Biochemist: The target is a polyketide cyclase / dehydrase and lipid transport protein from Planctomycetota.

Its sequence: MKLAIEETIAAPIQLVFELFTDLPHAAEHVESIQSLEVIGKGPIGKGTRFRETRVMFGKEATEEMEITAFDPPRSYRVEGISCGVQYTTVYRFEGGQRETKVSMETTSRPLTLVARVTGPILGLMMKGAMRKAMAQDHAELKRVAEDRVAAMAEASDDDGMAQRG

The starting minibinder: HPYTPREIRERMERLRRLLPLYRRAARKAARLAREGVDPEAAQEFARFFELAAHNAFYFLEHGIDVPDEALDAFEERTREMLSL

Structure prediction before any mutation:
Amino acid sequence: MKLAIEETIAAPIQLVFELFTDLPHAAEHVESIQSLEVIGKGPIGKGTRFRETRVMFGKEATEEMEITAFDPPRSYRVEGISCGVQYTTVYRFEGGQRETKVSMETTSRPLTLVARVTGPILGLMMKGAMRKAMAQDHAELKRVAEDRVAAMAEASDDDGMAQRG
Amino acid sequence: HPYTPREIRERMERLRRLLPLYRRAARKAARLAREGVDPEAAQEFARFFELAAHNAFYFLEHGIDVPDEALDAFEERTREMLSL
Repeated sequence: MKLAIEETIAAPIQLVFELFTDLPHAAEHVESIQSLEVIGKGPIGKGTRFRETRVMFGKEATEEMEITAFDPPRSYRVEGISCGVQYTTVYRFEGGQRETKVSMETTSRPLTLVARVTGPILGLMMKGAMRKAMAQDHAELKRVAEDRVAAMAEASDDDGMAQRG
Repeated sequence: HPYTPREIRERMERLRRLLPLYRRAARKAARLAREGVDPEAAQEFARFFELAAHNAFYFLEHGIDVPDEALDAFEERTREMLSL
């Protein structure tokens, strides 16, 4: 199965990358994430493992994942295994200080003979709903990022007025 | 190509008819696993049909459409399991 989503966010690339990779606070920004537990200590980066619990079609599911590539602020890759299928998701960030284009691509590889047969069938059923759910997640993160930019602009204007005054 | 309201109703009715077959296939696969008939593969199929039944029920309750390709593939696999 292959799933791809693009979103344009009116925010600097560094802010957007930091928001998307702020794993300990993901559940605060993304409604479909019930919880996210970072496994171990240290800064978020290559080798970071985490457990993410989501509700999909009325059922909770917990998946363990790992950041397997980390190139701030341009890209990162996450891999996980669910129901005999290995999923690889790549996030890419393009842009500069005014806006950022975020693209996400998820691909899958079956690891068992049964998953080779059943995986494509589940993909046909779920792809539309998964695309919609992931698009909503990105829309929520877009709103957070753009709200932060607006708040920063207000603070900067206030500081400038106070210094002049 | 958008589906007509009648086509959507027909697919939802088809999904409603398939739901009990998914449940039967799940039970049969689980039974085969308990009987030791290729138990790891049988258990994987049982989980697959259990998920199919859960999703079908959810989609029916929320009016979520399922493409004909998916319905065809699910029905084929279900009838193969039930024929074992």

Structural biologist: The structures and binding effects are all computed rather than measured, so they may be mistaken.

Biochemist: What does F45I/H54E/P67L do to the starting template?

Structural biologist: It is predicted to impair binding severely, with no reliable placement on the target. In the template, binder Phe45 rests on target Val114 and Thr118, His54 hydrogen-bonds to the backbone of target Phe57, and Pro67 grazes target Leu124. Losing either aromatic ring could matter, but the mutations can't be judged separately.

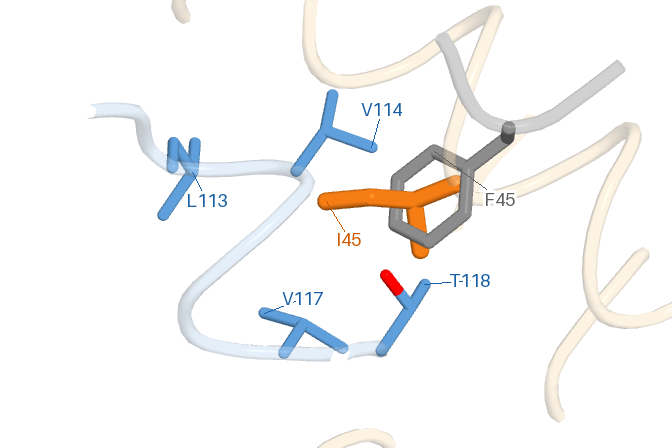
F45I, with the old side chain gray, the new one orange, and target Leu113, Val114, Val117 and Thr118 blue. These views use one predicted model apiece and draw its polar contacts as dashes; the text follows the consensus of the predictions, so the two can differ.

Biochemist: How about E44P/Y58H/E69W?

Structural biologist: The modelled interaction gets much weaker, and the pose is uncertain. Glu44, in the binder's second helix, normally hydrogen-bonds to target Thr112, while Tyr58 covers target Phe57 and Gly58, and Glu69 brushes target Leu124. Proline can't supply that bond and may distort the helix, though the other mutations could contribute.

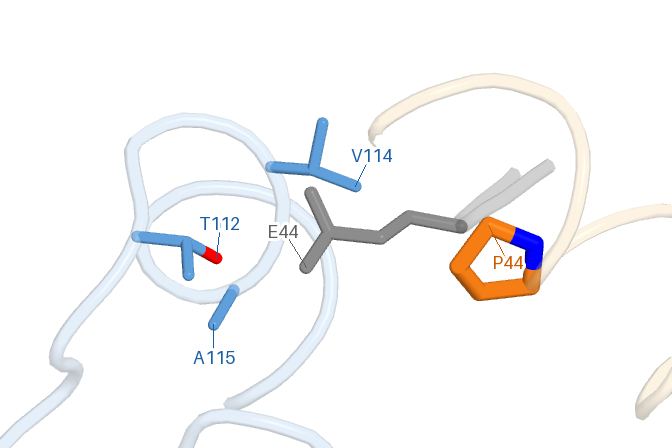
E44P laid onto the template's pose, beside target Thr112, Val114 and Ala115.

Biochemist: And F48L alone?

Structural biologist: Predicted binding is badly impaired, and no dependable pose emerges. Binder Phe48 lies against Thr118, Ile121 and Leu122 on a helical stretch of the target. Leucine is also hydrophobic, so the ring's size or flat shape probably matters.

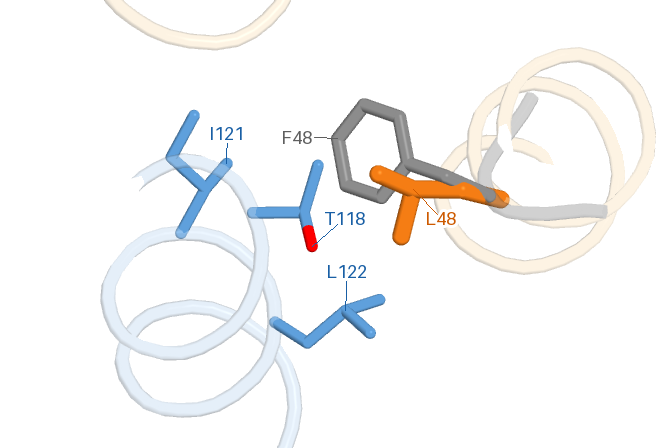
F48L superimposed on the template's pose, with target Thr118, Ile121 and Leu122.

Biochemist: What happens with E44F/F45M/A73D?

Structural biologist: The modelled interaction is far weaker, leaving the new contacts unknown. The binder gives up the carboxylate that bonds to target Thr112 and the ring that meets Val114 and Thr118. It also puts a charge where its Ala73 touches the target's nonpolar Ile121. Any of these might be costly.

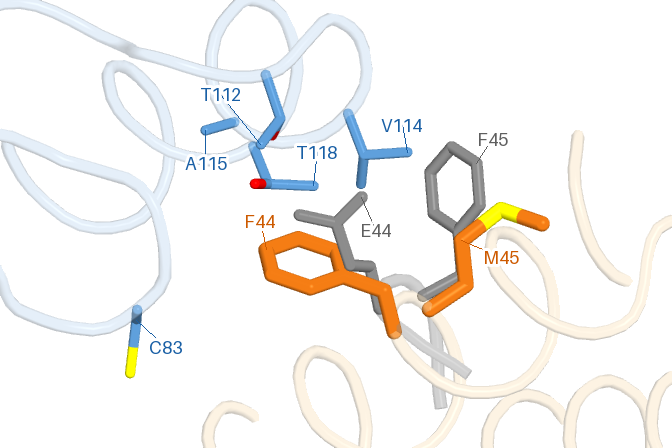
E44F/F45M laid onto the template's pose, near target Thr112, Val114 and Thr118.

Biochemist: What about E44N?

Structural biologist: That is predicted to impair binding. Binder Asn44 still touches target Val114, but loses both the hydrogen bond and the packing with Thr112. Asparagine can form hydrogen bonds, yet it is probably too short here. The starting design remains the template.

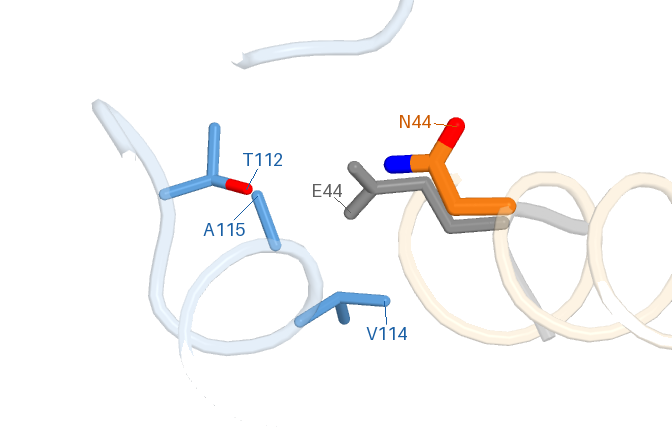
E44N beside target Thr112, Val114 and Ala115.

Biochemist: And R77L, in the binder's third helix?

Structural biologist: The modelled interaction gets stronger. Binder Arg77 contacts target Val117, whereas Leu77 reaches Ile121 too. A nonpolar side chain plausibly suits this greasy patch better than a charged one. Although binder Phe48 loses touch with target Leu122, and binder Asn55 with target Phe57, this variant becomes the template.

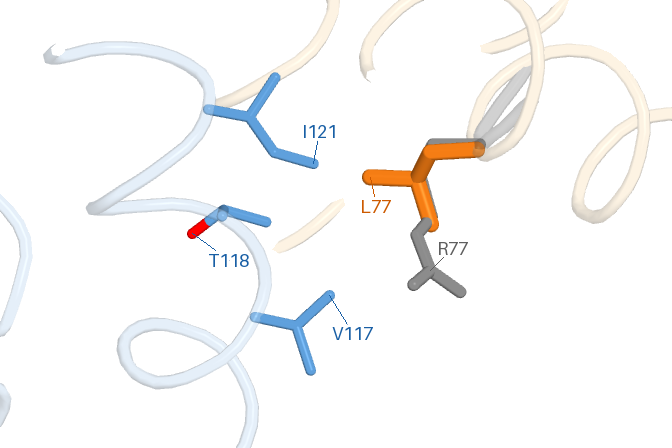
R77L with target Val117, Thr118 and Ile121.

Biochemist: What does E44V do on that template?

Structural biologist: It greatly impairs predicted binding. Binder Val44 keeps the contact with target Val114 but not with Thr112, and the return of binder Phe48 to target Leu122 doesn't compensate. Together with E44N, this suggests that reaching Thr112 is a valuable part of glutamate's job.

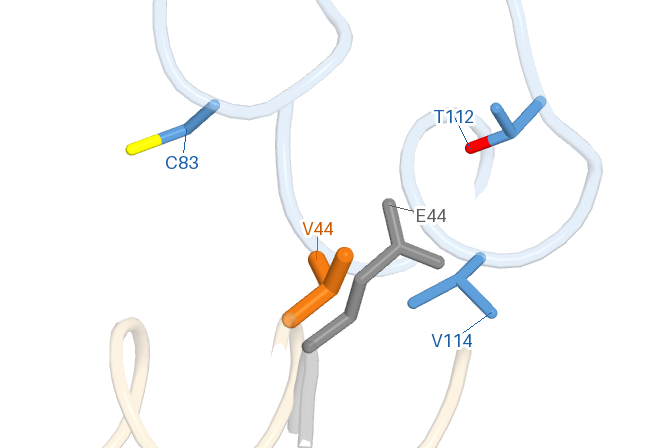
E44V near target Cys83, Thr112 and Val114.

Biochemist: How does F45T/L51Y/F59Y fare?

Structural biologist: The modelled interaction weakens sharply, and the binder can't be placed with confidence. Its Phe45 normally meets target Val114 and Thr118, its Leu51 meets Leu122, and its Phe59 meets Phe57 and Met125. Each mutation brings a hydroxyl to a largely nonpolar surface, which may be unfavorable, though none is isolated.

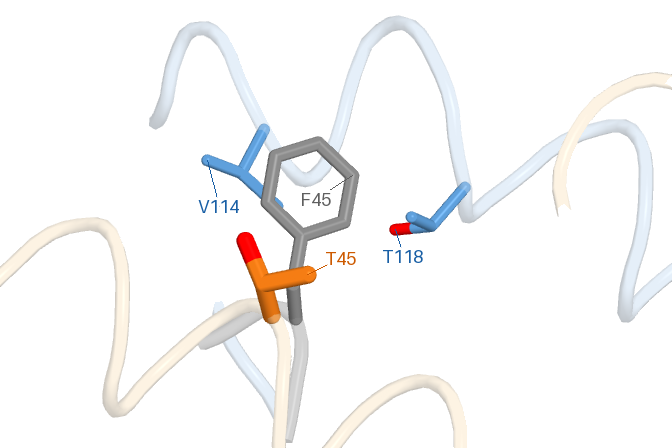
F45T overlaid on the template's pose, with target Val114 and Thr118.

Biochemist: And V37D/N55I/F74N?

Structural biologist: This combination is predicted to improve binding and becomes the template. Binder Asn55 touches only target Met125, while Ile55 adds Phe57 and Met126, a good chemical match for isoleucine. Binder Asn74 keeps target Ile121 but gives up the old ring's contacts with Leu122 and Met125. Position 37, in a binder loop, has no steady contact either way. Elsewhere, binder Phe48 regains target Leu122, and binder Phe59 loses Met125. The new packing may outweigh the losses, but the credit belongs to the set.

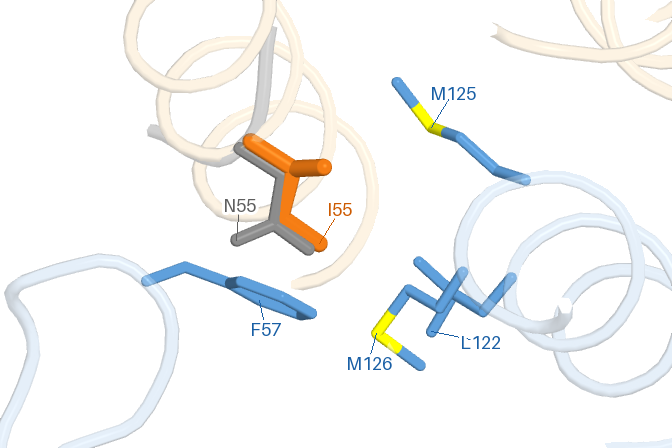
N55I among target Phe57, Leu122, Met125 and Met126.

Biochemist: What about I8R?

Structural biologist: Predicted binding is essentially unchanged, so the template stays. Neither residue engages the target steadily from this spot in the binder's first helix. Binder Phe59 recovers its contact with target Met125, without evident benefit.

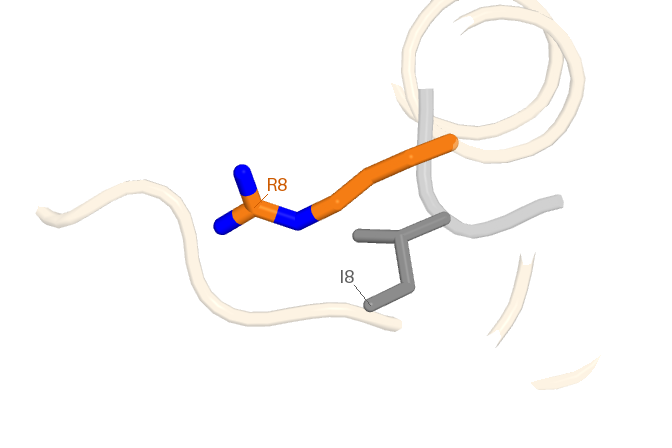
I8R, with no target residue near enough to draw.

Biochemist: And P67S?

Structural biologist: The modelled interaction holds about level, and the mutation isn't kept. The binder's loop residue Pro67 only skims target Leu124, and serine makes no lasting contact. Neighboring Val66 also parts from target Met125, suggesting these loop contacts contribute little.

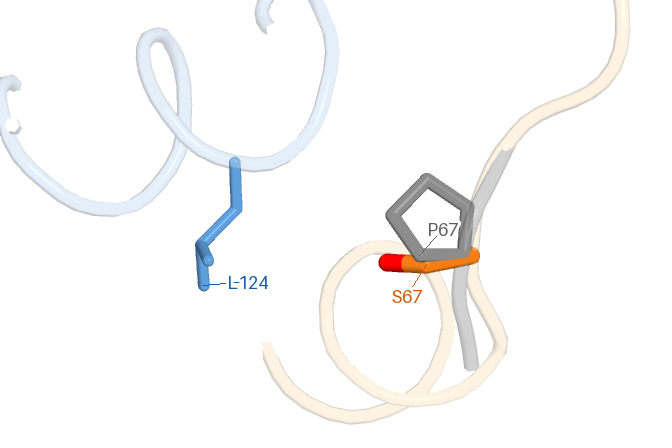
P67S near target Leu124.

Biochemist: What comes of Y22L/A42N/F57A?

Structural biologist: A stronger modelled interaction, so all three are carried forward. Position 22 is in the binder's first helix, and 42 and 57 are in its second; this Phe57 is the binder's own. None contacts the target steadily before or after, so the contacts don't explain the gain.

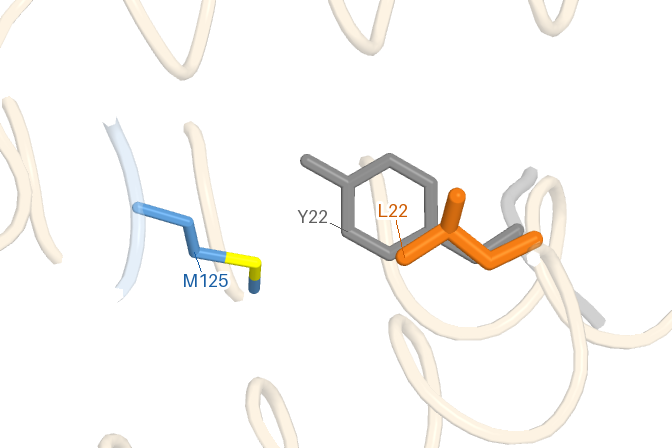
Y22L with target Met125.

Biochemist: How about F48I?

Structural biologist: It is predicted to impair binding heavily. Binder Ile48 retains target Thr118 and Leu122 but loses Ile121, as does binder Ala73. A new hydrogen bond from binder Asn74 to the Ile121 backbone and a contact between binder Leu77 and Thr118 don't make up for it. As with leucine, a smaller aliphatic side chain seems a poor substitute for the ring.

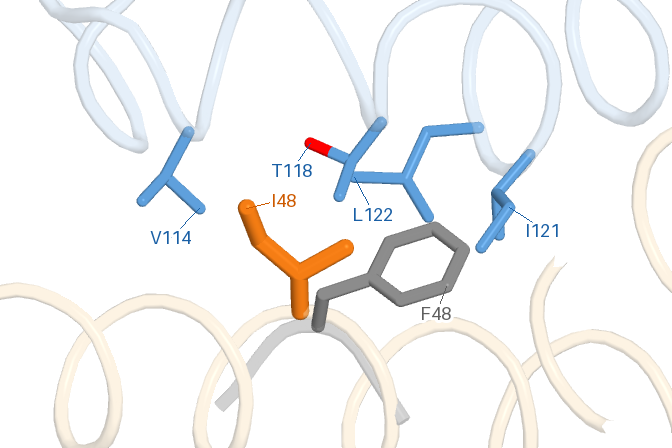
F48I beside target Val114, Thr118, Ile121 and Leu122.

Biochemist: And Y58I/A73M/N74T?

Structural biologist: The modelled interaction becomes much weaker. Binder Ile58 keeps target Phe57 but loses tyrosine's contact with Gly58. Binder Met73 touches target Ile121 as alanine does, while Thr74 loosens the contact with Ile121 and just brushes Met125. Binder Phe59 also loses target Ala129. Poorer coverage of the target loop may contribute, but the causes are entangled.

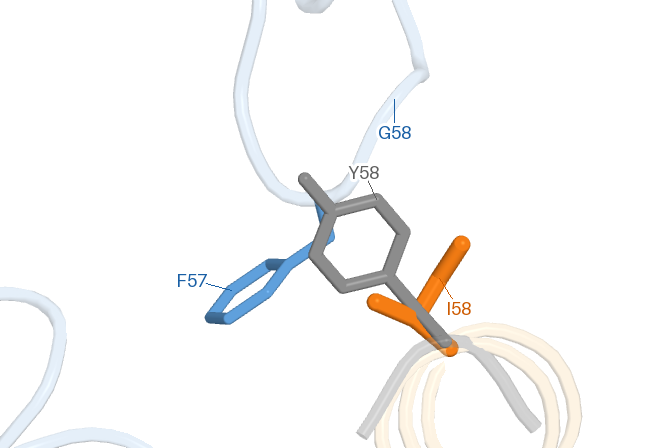
Y58I against target Phe57 and Gly58.

Biochemist: What does F48L/L51V/E69R do?

Structural biologist: Predicted binding is greatly impaired. Binder Leu48 loses target Ile121, while Val51 and Arg69 keep their predecessors' partners, target Leu122 and Leu124. Binder Leu77 trades target Val117 for Thr118, and binder Phe59 loses Ala129. F48L is a likely contributor, given its effect alone on the starting design.

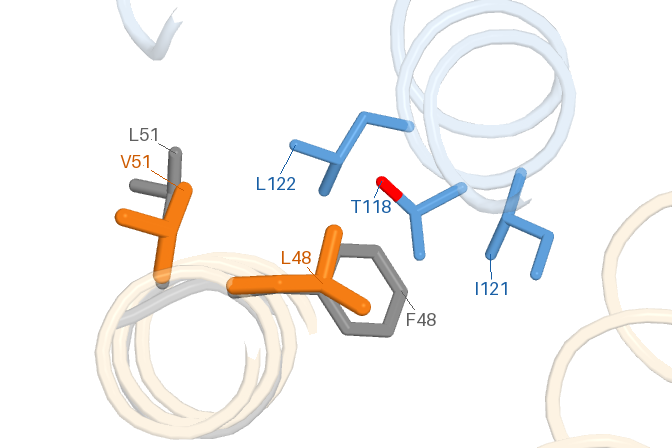
F48L/L51V with target Thr118, Ile121 and Leu122.

Biochemist: Which design comes out best overall?

Structural biologist: The one carrying Y22L/V37D/A42N/N55I/F57A/F74N/R77L. Its modelled interaction is far stronger than the starting design's, and its interface is confidently predicted.

Its sequence: HPYTPREIRERMERLRRLLPLLRRAARKAARLAREGDDPEANQEFARFFELAAHIAAYFLEHGIDVPDEALDANEELTREMLSL

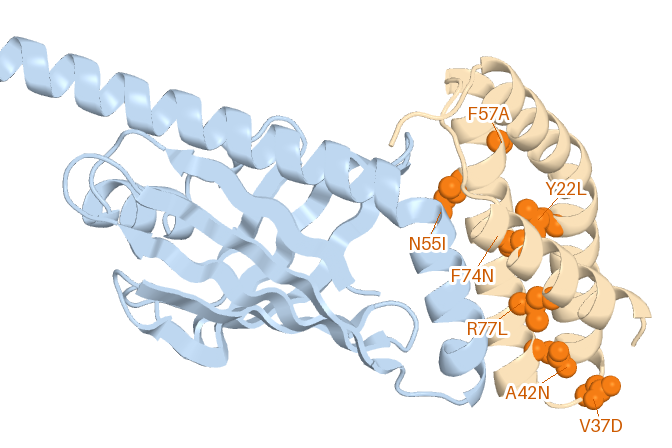
The final complex, with the target pale blue, the binder pale orange and the mutated side chains as orange spheres.

Biochemist: So what does this target want from a binder?

Structural biologist: The predictions favor a mostly hydrophobic face on the binder's second and third helices, covering the target's helical surface from Val114 to Ala129. Binder Phe48 is central, with a ring spanning target Thr118, Ile121 and Leu122. Leucine is favored over arginine at binder position 77, against target Val117 and Ile121. At the edge, binder Glu44 offers a long polar side chain that reaches target Thr112.

The evidence for other positions comes only from combined mutations. It is consistent with keeping binder Phe45 and Leu51 against that helical surface, nonpolar Ile55 and Phe59 against target Phe57 and Met125, and binder His54 and Tyr58 to hydrogen-bond to and cover the target's Phe57 loop.

The predictions argue against leucine or isoleucine at binder position 48, shorter side chains at 44 and, more tentatively, added polarity on the hydrophobic face, although Asn74 is tolerated in combination.